A tryptophan sits on a helix of the anti-sigma-factor antagonist from Acidothermus, on a surface that mixes hydrophobic and charged side chains. What would a nanobody need to grip such a site? Every structure and outcome here comes from computation, and none has been measured.

The target: MTTMTADSLGSVSTTVLADGIVVRLGGSLDAASLPELRAALLTERPEGRDDVLVDASRVTEVHERALAILVAAVSWAEQTGGRLQFAAMSPALAETARYFAVHDLLPLLPGPGGRAERAALTVAGDGC

The starting nanobody: DVQLVESGGGLVQPGGSLRLSCAYSGSGVQLIIMDWYRQAPGKERELVAGIIVAPLLPADSTNYADSVKGRFTISRDSAKNTVYLQMNSLKPEDTAVYYCNALLGRGKRAYDYWGQGTQVTVSS

Predicted starting complex, target first:
Amino acid sequence: MTTMTADSLGSVSTTVLADGIVVRLGGSLDAASLPELRAALLTERPEGRDDVLVDASRVTEVHERALAILVAAVSWAEQTGGRLQFAAMSPALAETARYFAVHDLLPLLPGPGGRAERAALTVAGDGC
Amino acid sequence: DVQLVESGGGLVQPGGSLRLSCAYSGSGVQLIIMDWYRQAPGKERELVAGIIVAPLLPADSTNYADSVKGRFTISRDSAKNTVYLQMNSLKPEDTAVYYCNALLGRGKRAYDYWGQGTQVTVSS
Repeated sequence: MTTMTADSLGSVSTTVLADGIVVRLGGSLDAASLPELRAALLTERPEGRDDVLVDASRVTEVHERALAILVAAVSWAEQTGGRLQFAAMSPALAETARYFAVHDLLPLLPGPGGRAERAALTVAGDGC
Repeated sequence: DVQLVESGGGLVQPGGSLRLSCAYSGSGVQLIIMDWYRQAPGKERELVAGIIVAPLLPADSTNYADSVKGRFTISRDSAKNTVYLQMNSLKPEDTAVYYCNALLGRGKRAYDYWGQGTQVTVSS
């Protein structure tokens, strides 16, 4: 048994695709996560990978500063001819983004009800 | 040829004020994030205040360490490519070397830069 998991600690990982990257976020995104978050989204993106897809389905908590970096990364991508979109948002991220009135600034890929809603419905409806 | 130049540190009595400046320069640079950190002797460097420039937001996003809220104010003057830290009601525990850290965009990339540090000493 381990004393911690990726979901309880902030995590940031990147998968490089032909035309872009997938950045996976999990756990508690707080002050300790900020260097990795800035690196993955802003400073260390591979050349020629202008499309960023963020999977934030496993984020359990997001601090205001981390949220502001997410908004800044979206803004920077738009300014530079790239694109940053969310494949999924956890309920925790979505709720925090609504609290700070920035939820509409975080582009979510289209789909039936969105992934955060589907994840929430799956948990509530499945019971197992 | 990016440059990040700090100024405004010094010696001040408790209750006094100082204004730190961090000026950035370089061809085609655009400010994304500017943070002020401080490091007191024997302590780890800590974030004091930060400003995030996000054109999608109606105003810049600012944040402060709890220990300085209400006393310190971060601001920027985009015409001068400078970020300021106004420090009021200074206390001896504010004594530290203060560093600016800038995330500057250039082309499609963004890069981190650190200033050399400026000493702030609050002593009676």

Numbering runs sequentially along each chain, without an antibody scheme. The tryptophan is target W76, and I32 in the binder's CDR1 loop rests against it. CDR2 lies along the same helix, while CDR3 reaches target residues from R38 to D50. All substitutions are in the binder, each mutant being built on the best design so far and compared with it.

What do you predict D35->Y does to target engagement? D35, in CDR1, forms salt bridges with target R38 and R65. Probably far weaker engagement. The mutant has no reliable modelled pose, but a bulky, neutral ring presumably cannot replace a carboxylate between positive charges.

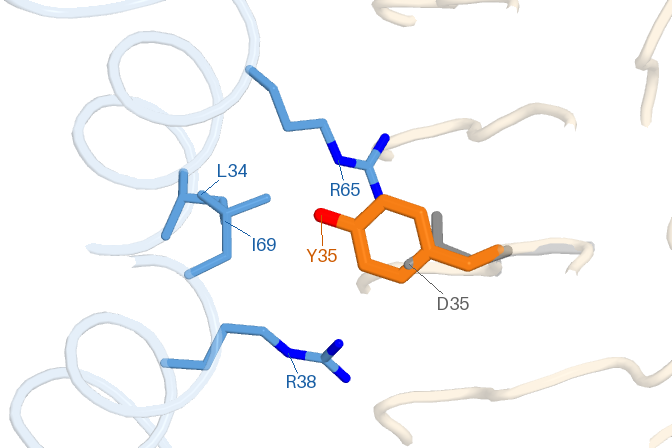
D35->Y near target R38, R65 and I69, with the old side chain gray, the new one orange and target residues blue. The close-ups each come from a single predicted structure, whose polar contacts are dashed; the text counts only contacts that most of the models share.

Does I52->G + L103->Y make the nanobody a weaker binder? I52 in CDR2 lies against target R65 and A68, and L103 in CDR3 against target L42. Yes, far weaker by prediction, with no trustworthy placement on the target. Glycine may leave a gap or tyrosine may crowd its neighbours, and this pair cannot separate those effects.

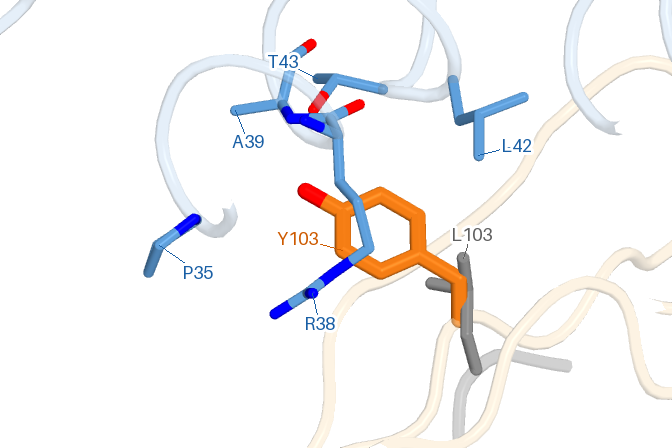
L103->Y beside target R38, L42 and T43.

Is L56->R + K108->R tolerated without loss of affinity? L56 in CDR2 touches target V74, S75, E78 and L105, while K108 in CDR3 pairs with target D50 and makes a backbone hydrogen bond to target R45. Yes, predicted affinity is about unchanged, so the starting design stays. R56 forms a salt bridge with target E78 and still touches target L105. R108 keeps the D50 bridge but hydrogen-bonds to the backbone of target T80 instead of R45. Gains and losses may roughly cancel.

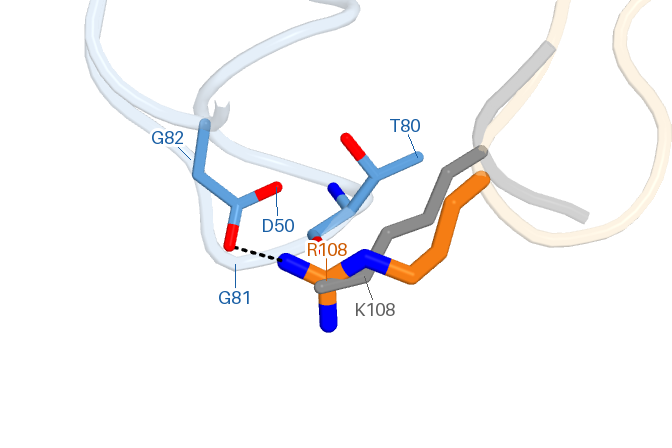
K108->R beside target D50 and T80.

How should engagement respond to I33->Y + G105->W? I33 in CDR1 only grazes target R38, R65 and I69, as G105 in CDR3 does target W76. It probably becomes much weaker, and no dependable pose emerges. Light contact need not mean spare room: either ring might clash or distort its loop.

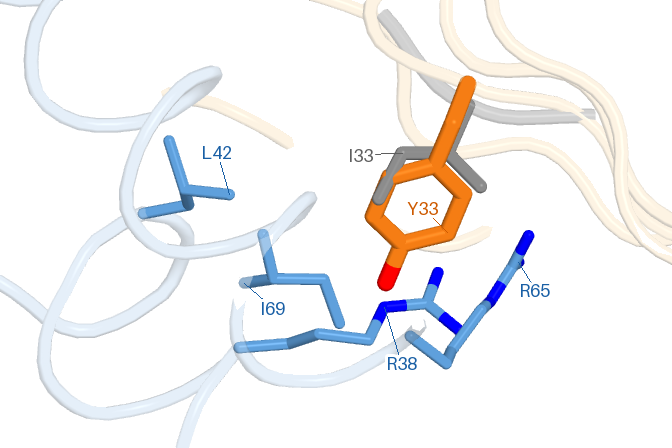
I33->Y among target R38, L42, R65 and I69.

Does L103->Y + R106->Y weaken binding? Both lie in CDR3, with L103 on target L42 and R106 just brushing target W76. Yes, predicted binding is weaker. Y103 reaches target R38 as well as L42, and Y106 remains peripheral. Binder K108 gains contact with target T80 but loses its hydrogen bond to R45, and binder D112 loses its salt bridge to target R38. The ring at 103 may disturb that charge pair.

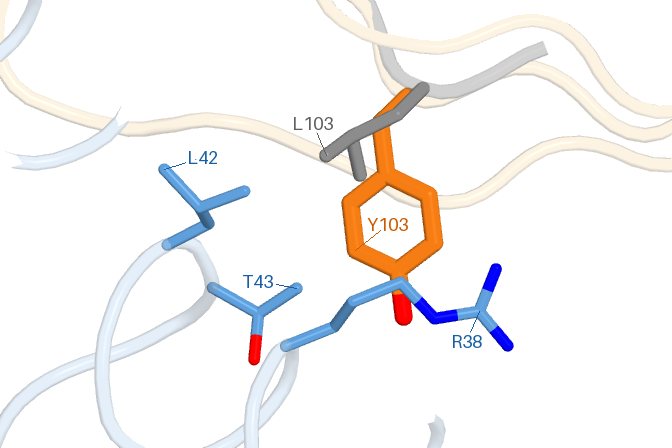
L103->Y with target R38, L42 and T43.

Can the binder take G107->V + K108->H without losing affinity? G107 in CDR3 skims target W76 and T80, and K108 engages target D50 and R45. No, expected affinity falls steeply, and the pose becomes uncertain. Mostly neutral histidine is a poor partner for aspartate, and valine restricts a backbone that glycine leaves flexible, so either could be responsible.

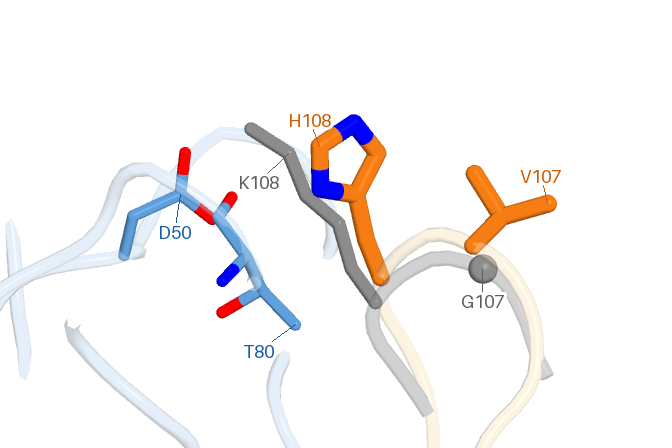
G107->V + K108->H near target D50 and T80.

What follows for engagement from I32->Y, at the CDR1 residue resting on target W76? Probably a large loss, with no convincing bound arrangement. Aromatic rings can stack, but only when geometry permits, and the space beside this tryptophan seems better suited to a compact aliphatic group.

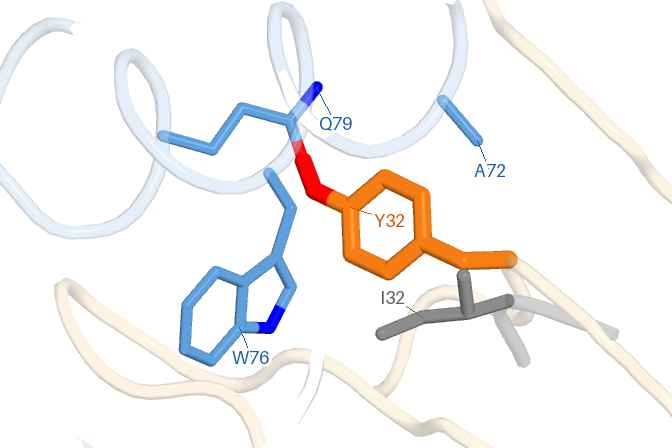
I32->Y beside target A72, W76 and Q79.

Does V53->T + L56->K give a weaker binder? In CDR2, V53 has no consistent target contact, and L56 lies against target V74, S75, E78 and L105. No, a stronger one is predicted, and it becomes the best design so far. K56 forms a salt bridge with target E78 while still touching S75 and L105, and T53 grazes target A72. Binder I52, P55 and L103 gain contacts with target I69, Q79 and T43, respectively. Lysine's hydrocarbon stem and charged tip plausibly suit this mixed patch. Yet the arginine mutant makes the same bridge with no net gain, so threonine or the wider repacking may matter too.

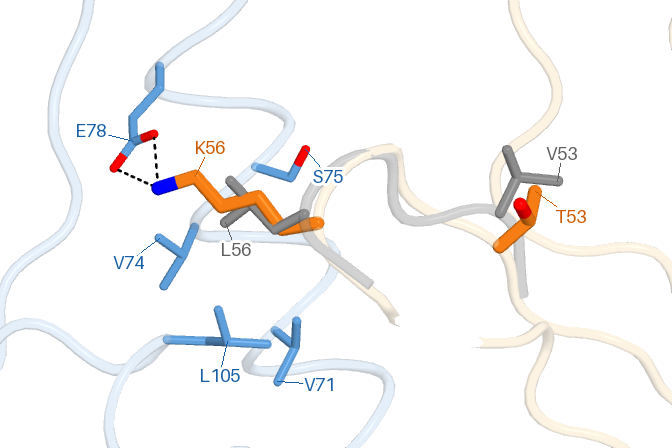
V53->T + L56->K with target V74, S75, E78 and L105.

Is I52->V tolerated without loss of affinity? I52 now touches target R65, A68 and I69. Yes, and predicted affinity even improves, so valine is carried forward. It touches the same residues, which leaves the gain unexplained by contacts. Perhaps the shorter side chain lets CDR2 settle more comfortably against the helix.

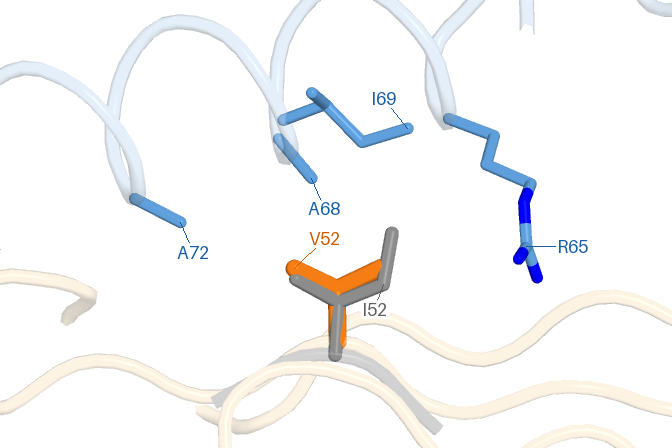
I52->V facing target R65, A68, I69 and A72.

What would you expect of engagement after V52->I + L103->Q? V52 sits on target R65, A68 and I69, and L103 on target L42 and T43. Probably weaker engagement. I52 keeps the same partners, but Q103 leaves its own for target R38. Binder D112 loses its bridge to R38 and binder P55 its contact with target Q79, although K108 regains its hydrogen bond to target R45. Undoing the valine presumably costs something, and polar glutamine may cover target L42 poorly.

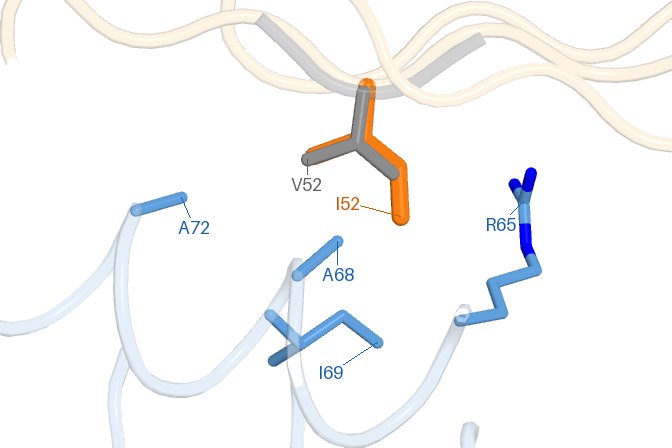
V52->I facing target R65, A68, I69 and A72.

Is the nanobody a weaker binder with P55->N + L57->Y? These CDR2 residues touch target Q79 and V71, respectively. Yes, much weaker in the prediction. Y57 spreads across target A68, V71 and V102, but N55 scarcely reaches target S75 and Q79, and binder A54 loses contact with target A72. Removing proline's rigidity or accommodating the larger ring may shift the loop.

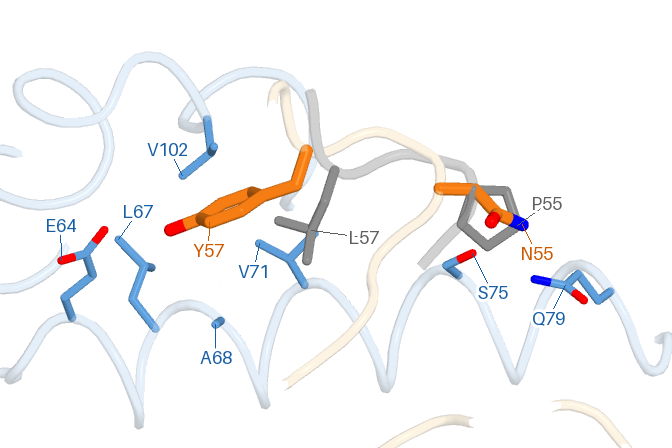
P55->N + L57->Y with target A68, V71, S75, Q79 and V102.

Does affinity survive Q30->L + P55->Y? Q30 in CDR1 leans on target W76 and hydrogen-bonds to target Q79, which P55 also touches. No, computed affinity drops sharply. L30 still meets W76 and Y55 still meets Q79, but the hydrogen bond is gone, and binder V52 loses contact with target I69. The missing amide and the missing proline are both plausible causes.

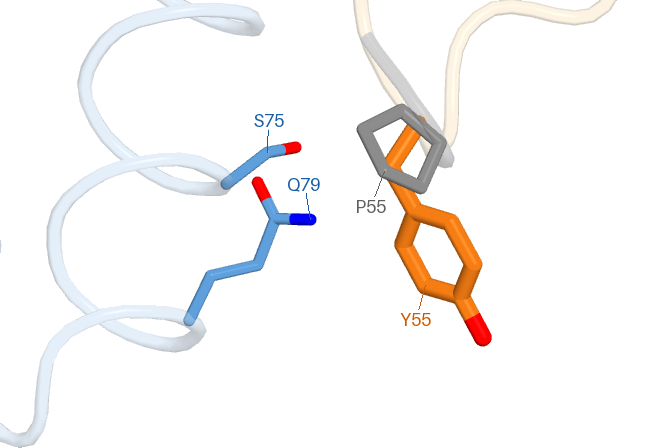
P55->Y beside target S75 and Q79.

What consequence do you predict for Q30->W + G107->I? Q30 engages target W76 and Q79, while G107 lightly touches target W76 and T80. Probably far weaker engagement. W30 lies against W76 without bonding to Q79, and I107 only brushes T80. Binder V52 and P55 lose their contacts with target I69 and Q79. Again, hydrophobic bulk seems a poor exchange for the amide, though replacing glycine may also strain CDR3.

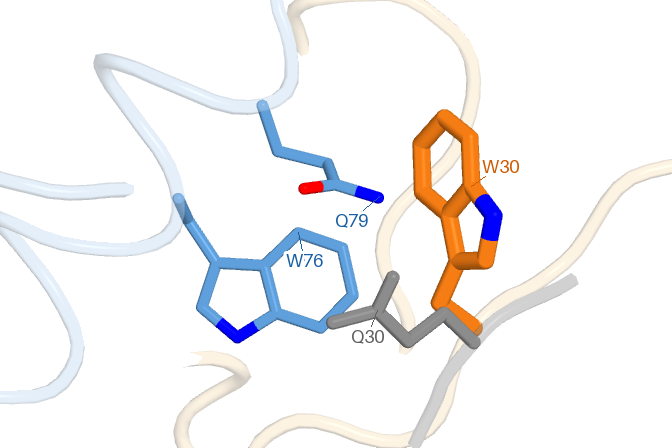
Q30->W beside target W76 and Q79.

Does L103->F + G105->R weaken the binder? L103 covers target L42 and T43, and G105 hardly reaches target W76. Yes, predicted binding is far weaker. F103 touches target R38 and L42, and binder R109 picks up target E44. Binder R105 lies on target W76 and hydrogen-bonds to Q79, while binder Q30 loses those very contacts and I32 loses W76. The arginine appears to displace CDR1, a reminder that new contacts can come at the expense of existing ones.

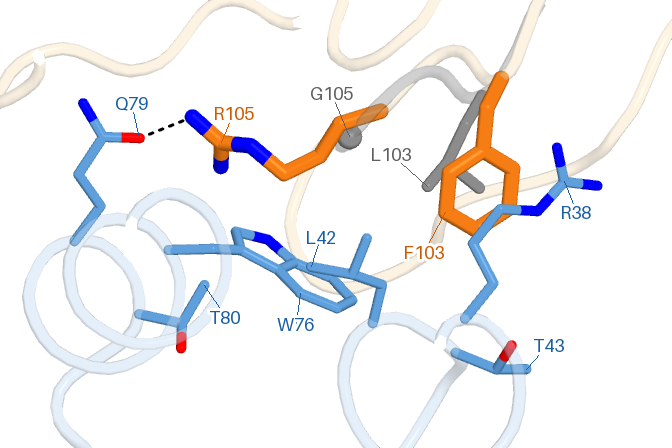
L103->F + G105->R with target R38, L42, T43, W76 and Q79.

Is V52->I + L103->R tolerated without loss of affinity? V52 meets target R65, A68 and I69, and L103 meets target L42 and T43. No, the predicted loss is large, and the mutant cannot be placed reliably. The earlier mutant with glutamine at 103 differs only there and suffers less, which points to arginine, perhaps repelled by target R38.

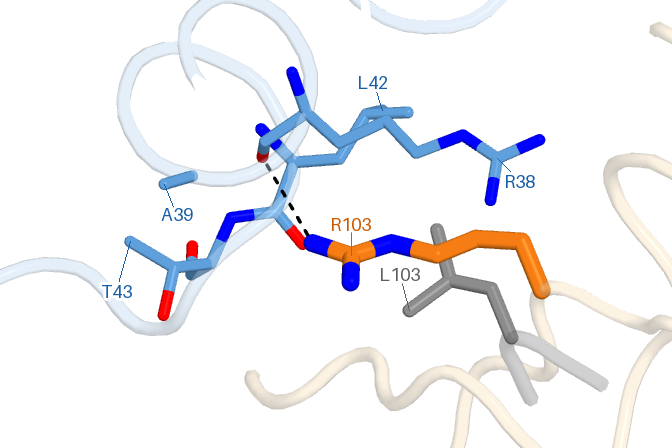
L103->R among target R38, A39, L42 and T43.

What should L103->I + Y111->S do to engagement? L103 rests on target L42 and T43, while Y111, also in CDR3, has no lasting target contact. Probably stronger engagement, and both substitutions are kept. I103 adds target R38 while retaining L42 and T43, and S111 grazes T43. Binder A110 gains target W76, although binder R109 loses its hydrogen bond to the backbone of target R45. Isoleucine's branching may fit better, or the small serine may let the loop settle.

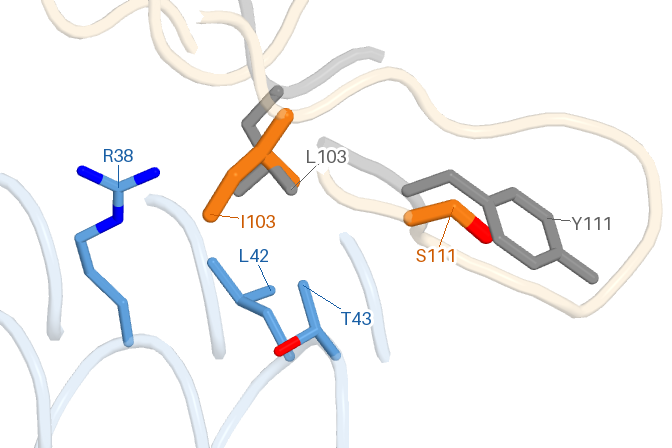
L103->I + Y111->S beside target R38, L42 and T43.

The best design overall carries I52->V + V53->T + L56->K + L103->I + Y111->S. Its interface is modelled with confidence, and it is predicted to bind far better than the start.

Its sequence: DVQLVESGGGLVQPGGSLRLSCAYSGSGVQLIIMDWYRQAPGKERELVAGIVTAPKLPADSTNYADSVKGRFTISRDSAKNTVYLQMNSLKPEDTAVYYCNAILGRGKRASDYWGQGTQVTVSS

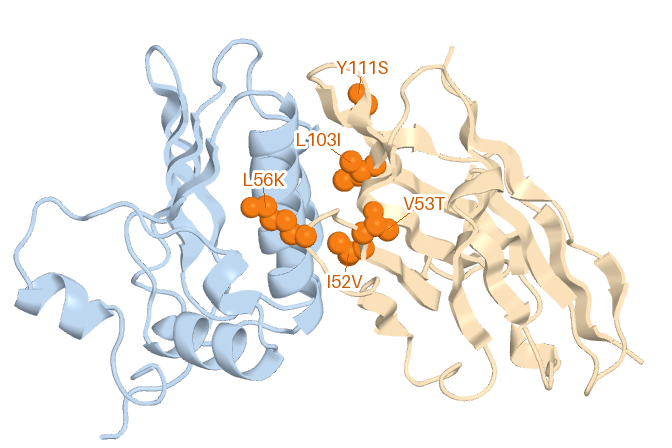
The whole final complex, with the target pale blue, the binder pale orange and side chains that differ from the start as orange spheres.

So what does this target want from a binder? The predictions favor complementary charges: binder D35 against target R38 and R65, binder D112 against R38, and positive side chains at binder positions 56 and 108 for target E78 and D50. Binder N63 and N101 add hydrogen bonds to target R65 and R38, respectively. Around target W76, the predictions favor compact packing from binder I32 and A110, with a glutamine at 30 that also bonds to target Q79.

Elsewhere they favor modest aliphatic side chains: valine at 52 for target A68 and I69, leucine at 57 for target V71, and isoleucine at 103 for target L42 and T43, the last tested only alongside serine at 111. They disfavor tyrosine at 32 or 35. Less certainly, because the substitutions come in pairs, they also disfavor aromatic, polar or positive residues at 103, replacing proline at 55, and adding bulk at glycines 105 and 107.